# Fitting a minibinder to the acetyltransferase YuaI

A histidine set among arginines marked this site on YuaI, a putative N-acetyltransferase from Aliidongia. Aromatic side chains and a few acidic groups completed the surface offered to a 64-residue minibinder.

Target sequence: MWSIRSARATDIQAIAKVDVETWQTTYPGMLPDNLLMALDPRQRARQWSRFIAHRPGDTLIAVDEREHVLGFGSCGPQRETLLPYAGEIFTLYVAPDYQGQGVGRQLLVALFQRMIRGGLGSAMLWVLAANPSRYFYERVGGRRVADRLLDMGSFGVPAVAYGWPDLADAVRRAAGARSRID

Starting binder: MLSDEELDKLDEDFRKRVKALEKAIKKYKFTPEETSQAYDYLIYSPLDGTYSLEEIIERVLRRR

Predicted complex (target, then binder):
């Protein structure tokens, strides 16, 4: 059993650990090995501490009864302002052992609801094109709306954007479609 | 893995960037929404680096 709540300062170390572990298990073959090997959970914890302090309530976690973090996500206004979507999901990570149990869907719906409360009626996200997790976004109603080459200095990494033009509708559909949701 | 001294140096560098951004917020008279957007760019960096102060200012003003 798990629940979703806003991240607190006491969650930061667990969030940073999941963040680094997700990067190091997801992105081999997509991002440079030396970048992945240089990731430091203490540095990531400092970054998350700053973000959570700056945007209280915009980082949500899924926790079990022992307060173990199963997944987390973050949101806010679109950073690039290049697409006709008001909000953006910056991060959505679910530990592999808990995938297929609806954690990712519930986190996404909760992030949509957070954005609605903040006056954002639409949302988008970027995901690396080679990342197989992108099909989750399609299953939960995301529309592929853009492609770009993410500039990594010496090379580019293909990314795709998924969009939800009406978050109220996206929430209603996700709430009604629970029998087939991974 | 970074040493404690390397982590402290990164914290110091971040504080210097915050101070520089606060001067720009005052200079360009950012609204509260623009200020929040500026801190979004400062805090949530892209995969391959960090936004420069000039990039942050440009991106905030582009939304006007």
């Amino acid at each position: 059993m798990w629940s979703i709540r806003s991240a607190r300062a006491t969650d930061i170390q667990a969030i940073a650990k999941v963040d680094v572990e997700t990067w190091q298990t997801t992105y081999p073959g997509m991002l440079p090995d030396n970048l992945l090997m240089a990731l430091d959970p203490r540095q990531r914890a400092r970054q998350w501490s700053r973000f959570i302090a700056h945007r209280p309530g915009d980082t949500l976690i899924a926790v079990d009864e022992r307060e173990h973090v199963l997944g987390f996500g973050s949101c806010g206004p679109q950073r690039e302002t290049l697409l006709p979507y008001a909000g953006e999901i910056f991060t959505l990570y679910v530990a592999p052992d808990y995938q297929g149990q609806g954690v990712g869907r519930q986190l996404l719906v909760a992030l949509f609801q957070r954005m609605i409360r903040g006056g954002l009626g639409s949302a988008m996200l970027w995901v690396l094109a080679a990342n197989p997790s992108r099909y989750f976004y399609e299953r939960v109603g995301g529309r592929r709306v853009a492609d770009r080459l993410l500039d990594m200095g010496s090379f580019g990494v293909p990314a795709v954007a998924y969009g939800w033009p009406d978050l109220a509708d996206a929430v209603r559909r996700a709430a009604g479609a629970r029998s087939r949701i991974d | 893995m970074l040493s404690d001294e390397e982590l402290d140096k990164l914290d110091e560098d971040f504080r210097k960037r915050v101070k520089a951004l606060e001067k720009a917020i005052k200079k360009y008279k950012f609204t509260p929404e623009e200020t929040s957007q500026a801190y979004d760019y400062l805090i949530y960096s892209p995969l391959d680096g960090t936004y420069s102060l000039e990039e942050i200012i440009e991106r905030v003003l582009r939304r006007r």

All structures and outcomes were computed, with each swap judged from a predicted interface rather than a measurement.

The binder's first helix lay along the target's Arg42, Gln43, Arg46 and Arg50. Its second helix met target His54, Arg55 and Arg79, and a loop led on to the third helix. The starting sequence served as the first working design.

## Design 1: L2Q and R59K

Binder Leu2 packed on target Asp40, while binder Arg59 formed a salt bridge with target Glu80. Predicted binding was reduced, and both swaps were dropped. The model could not place this binder reliably, leaving the cause uncertain.

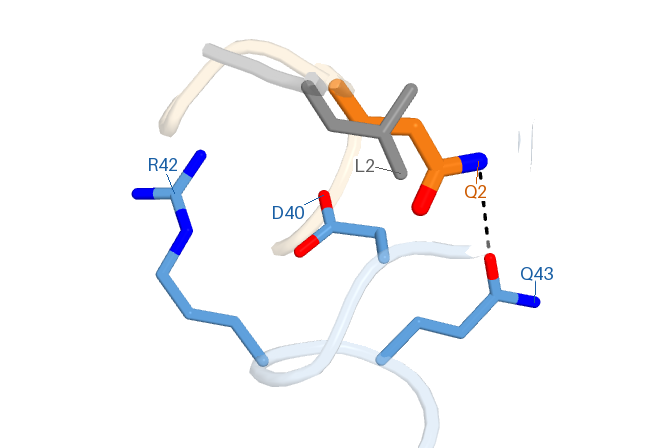
L2Q near target Asp40, Arg42 and Gln43, with the old side chain gray, the new one orange and target residues blue. In every panel, a dashed line is a polar contact in that particular model; the description keeps to bonds found in a majority of the models.

## Design 2: Y41F and Y44N

Binder Tyr41 lay against target Arg79 and hydrogen-bonded to its backbone; binder Tyr44 touched target Phe90. The pair was predicted to be tolerated but brought no clear gain, so the working design stayed. Phe41 kept the packing without the hydrogen bond, while Asn44 bonded to target Arg44 and Gln47, possibly offsetting the losses.

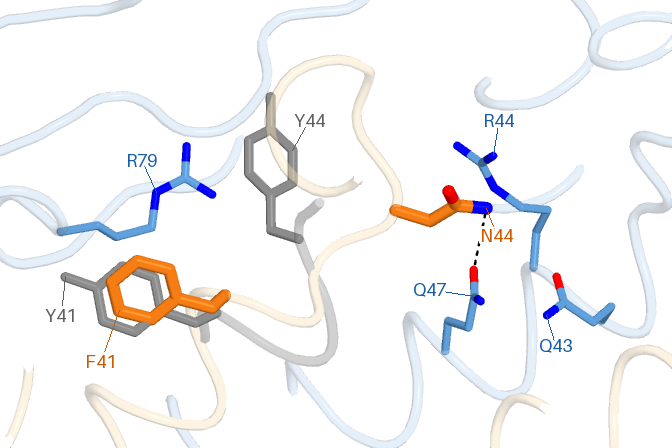
Y44N and Y41F with target Gln43, Arg44, Gln47 and Arg79, the old binder overlaid on the new pose.

## Design 3: D40Q, Y44M and R59Y

Binder Asp40 engaged target His54 and Arg55, Tyr44 touched target Phe90, and Arg59 paired with target Glu80. The modelled interface deteriorated, and the swaps were discarded. No dependable pose emerged, though removing charges that had formed salt bridges may have contributed.

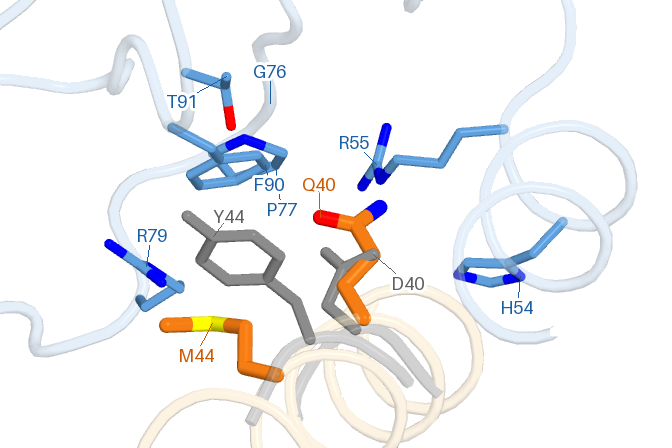
Y44M and D40Q overlaid on the earlier pose, near target His54, Arg55, Arg79 and Phe90.

## Design 4: M1G and Q37Y

Binder Met1 rested on target Asp40 and Pro41, whereas binder Gln37 had no lasting partner. Predicted binding was improved, making this the working design. Gly1 formed a backbone hydrogen bond with target Met37, and Tyr37 packed on target Pro77. Either a more flexible terminus or the added ring could have helped.

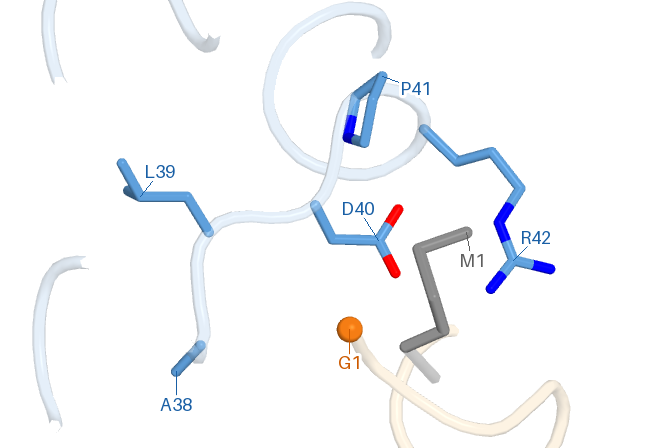
M1G beside target Ala38, Leu39, Asp40, Pro41 and Arg42.

## Design 5: L2V and F14I

Binder Leu2 touched target Asp40 and Gln43, and binder Phe14 lay against target Arg50. The combination was predicted to be severely damaging and was rejected. Its placement was uncertain, but smaller, beta-branched side chains may have covered those partners poorly.

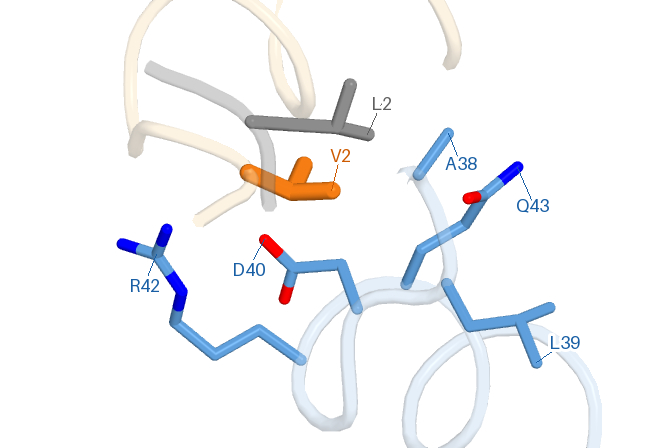
L2V overlaid on the earlier pose, near target Asp40, Arg42 and Gln43.

## Design 6: F14S and Y41W

Both original binder rings met target arginines, Phe14 at Arg50 and Tyr41 at Arg79. Predicted binding was sharply reduced, so the working design stood. No reliable pose was found. Serine could hardly replace a ring's broad contact, and tryptophan may have been too bulky.

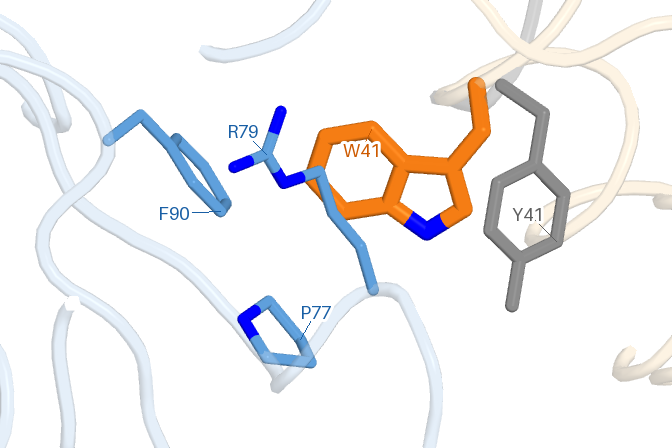
Y41W with target Pro77, Arg79 and Phe90.

## Design 7: Y39K

Binder Tyr39 packed against target His54. This swap was expected to reduce affinity and was not kept. Lys39 still touched the histidine, but binder Ser36 lost its hydrogen bond there and Gly1 lost its bond to target Met37. The cost may have come from these wider adjustments.

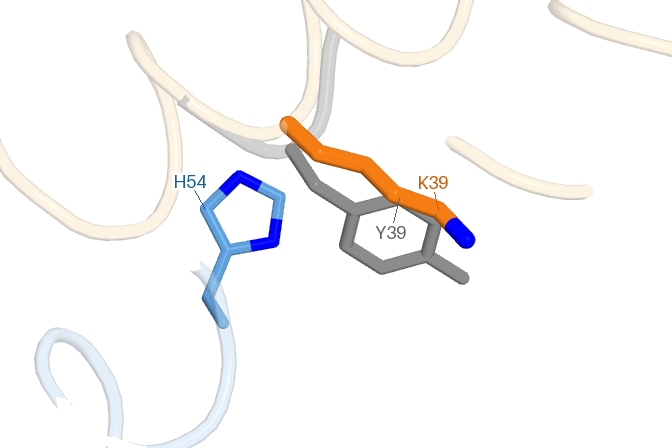
Y39K beside target His54.

## Design 8: D4Y and L47M

Binder Asp4 paired with target Arg42, and binder Leu47 nestled against target Trp23, Leu128 and Leu150. The modelled interface deteriorated greatly, and neither swap survived. Without a trustworthy pose, the lost charge could not be separated from the altered hydrophobic fit.

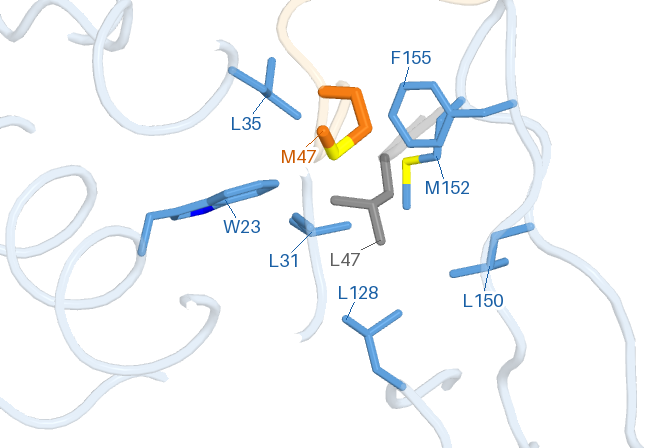
L47M among target Trp23, Leu128, Leu150 and neighbouring residues.

## Design 9: I43T and S45P

Binder Ile43 contacted target Arg50, Phe51 and His54, while binder Ser45 only grazed target Arg79. Together the swaps were predicted to be advantageous and entered the working design. Thr43 kept the contacts with target Arg50 and Phe51, and the binder backbone at Tyr44 and Pro45 bonded to target Arg79. Proline may have steadied the loop, though its contribution was not isolated.

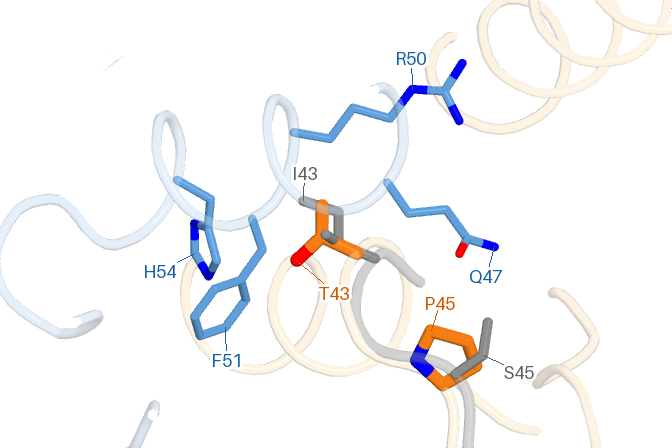
I43T and S45P with target Gln47, Arg50, Phe51 and His54.

## Design 10: F14L, D48G and R59E

Binder Phe14 covered target Arg50, while binder Asp48 and Arg59 formed salt bridges with target Arg148 and Glu80, respectively. Predicted binding fell steeply, and all were abandoned. The pose was unresolved, but the swaps removed a ring and a negative charge, and may have set Glu59 against a target acid.

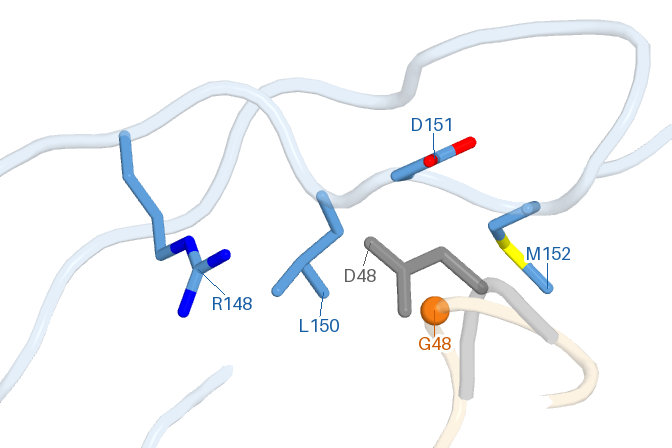
D48G near target Arg148, Leu150, Asp151 and Met152.

## Design 11: D40E and L47V

Binder Asp40 held target His54 and Arg55, and binder Leu47 touched target Trp23, Leu128 and Leu150. These swaps were expected to reduce affinity greatly and were set aside. Glu40 preserved the salt bridge but lost the side-chain bond to target His54; Val47 reached only target Trp23. Side-chain length therefore seemed to matter, even with similar chemistry.

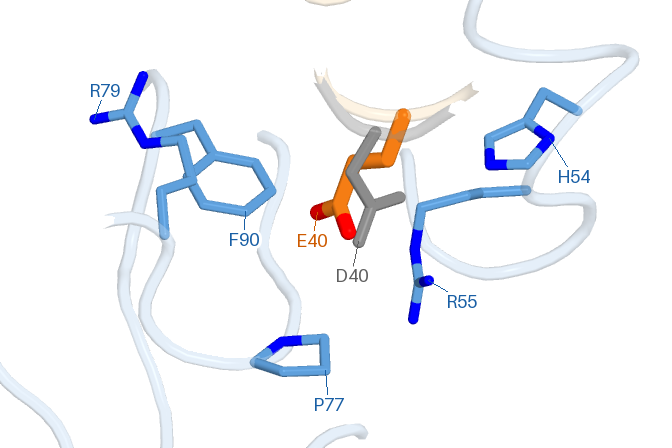
D40E with target His54, Arg55, Pro77, Arg79 and Phe90.

## Design 12: P46H

Binder Pro46 made only glancing contact with target Arg79. The modelled interface improved, and the swap joined the working design. The pose shifted, with His46 hydrogen-bonding to target Asp19, Trp23 and Arg44 and packing on target Tyr93. A ring able to donate and accept hydrogen bonds plausibly suited this mixed polar and aromatic patch.

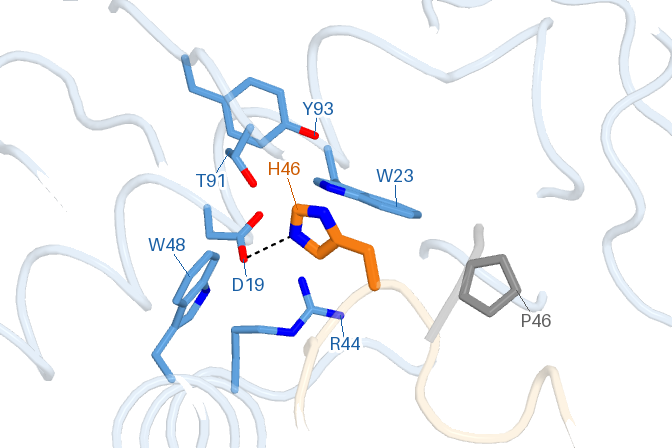
P46H with target Asp19, Trp23, Arg44 and Tyr93, the old binder overlaid on the new pose.

## Design 13: Y37R, Y39K and T50K

Binder Tyr37 now engaged target Arg79, Tyr39 touched target His54, and Thr50 brushed target Asp151. The set was expected to enhance affinity and became the working design. Lys50 paired with target Glu80, and binder Asp40 gained a salt bridge to target Arg79. These gains perhaps outweighed the like charges of Arg37 near target Arg79 and Lys50 near target Arg148. Lys39, unfavorable alone earlier, still touched target His54, so it was either helped by its new context or carried by its companions.

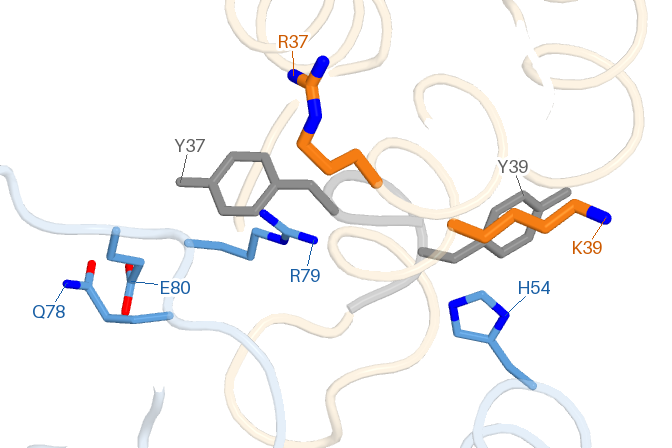
Y37R and Y39K with target His54, Gln78, Arg79 and Glu80.

## Design 14: L7I, K39R and H46M

Binder Leu7 spanned target Arg42, Gln43 and Arg46, Lys39 touched target His54, and His46 now rested on target Phe90. Predicted binding was greatly reduced, and the swaps were rejected. Arg39 retained its contact, but Ile7 reached only target Arg42 and Met46 had no stable partner. Those losses were the likelier causes.

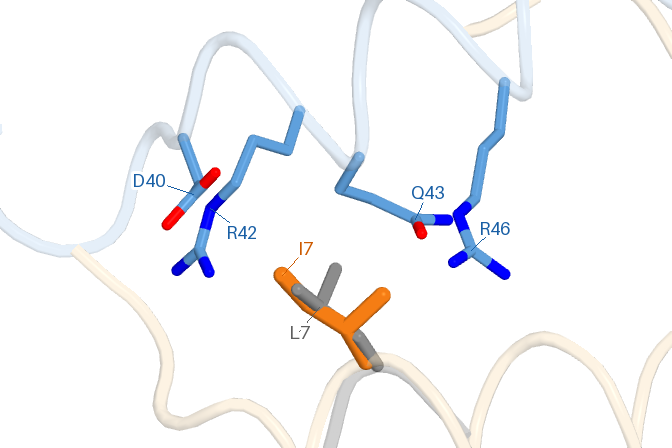
L7I beside target Asp40, Arg42, Gln43 and Arg46.

## Design 15: K39R, D40Y and K50H

Binder Lys39 touched target His54, Asp40 bridged target Arg55 and Arg79, and Lys50 paired with target Glu80. The changes were predicted to be highly damaging, leaving the working design in place. Tyr40 packed on target Phe51, Arg79 and Phe90, while Arg39 and His50 scarcely reached the target. New packing apparently could not replace the salt bridges.

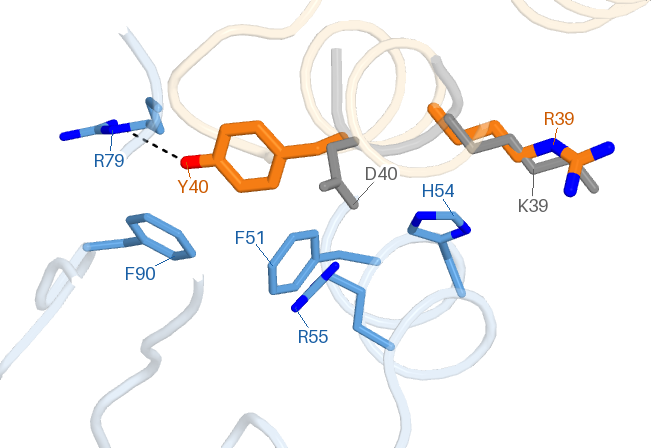
D40Y and K39R with target Phe51, His54, Arg55, Arg79 and Phe90.

## Design 16: Y41I

Binder Tyr41 still packed on target Arg79 and bonded to its backbone. The modelled interface deteriorated, so tyrosine was retained. Ile41 hardly met that arginine, and binder Asp40 lost its salt bridge to it. Since phenylalanine had been tolerated in Design 2, the ring probably mattered more than the hydroxyl.

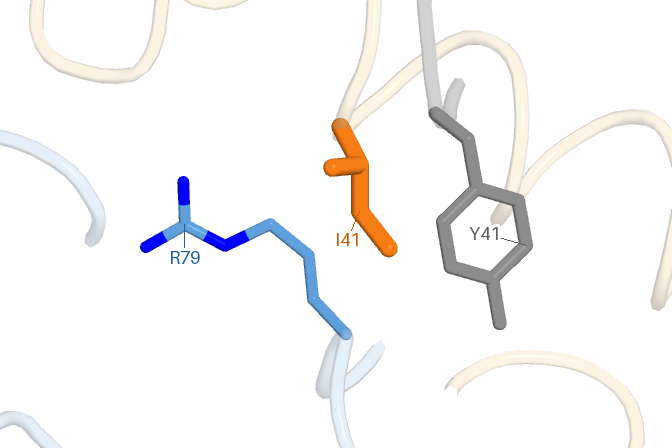
Y41I beside target Arg79.

## What the target favored

Design 13 was the best overall, with a confidently modelled interface and predicted binding far above that of the start. It carried M1G, Q37R, Y39K, I43T, S45P, P46H and T50K.

Final binder: GLSDEELDKLDEDFRKRVKALEKAIKKYKFTPEETSRAKDYLTYPHLDGKYSLEEIIERVLRRR

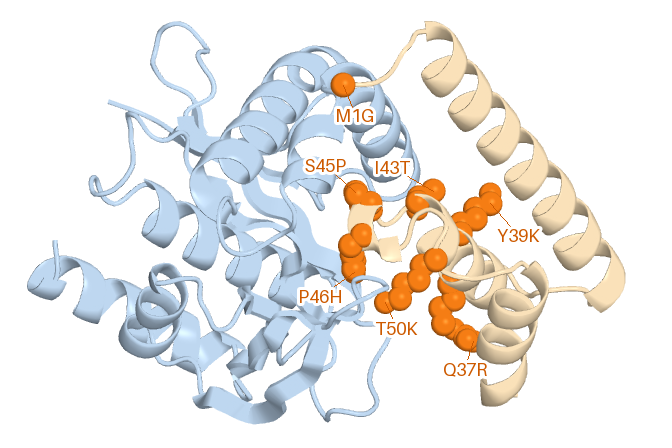
The final complex, with the target pale blue, the binder pale orange and side chains differing from the start as orange spheres.

The predictions favored meeting the target's arginines with both acids and packing groups. Binder Asp4 paired with target Arg42, Asp11 with target Arg46 and Arg50, and Asp40 with target Arg55 and Arg79. Leucines at binder positions 2 and 7 supplied packing, as did Phe14 on target Arg50 and Tyr41 on target Arg79. After the second helix, the favored binder had Pro45 against target Trp48 and Phe51, a polar ring at position 46, and Lys50 facing target Glu80.

The predictions argued against removing paired charges, lengthening binder Asp40, shortening Leu47, or putting beta-branched side chains in place of Leu2, Leu7, Phe14 or Tyr41. Most of these warnings rested on combined swaps; the single swaps gave the clearest support to histidine at binder position 46 and a ring at position 41.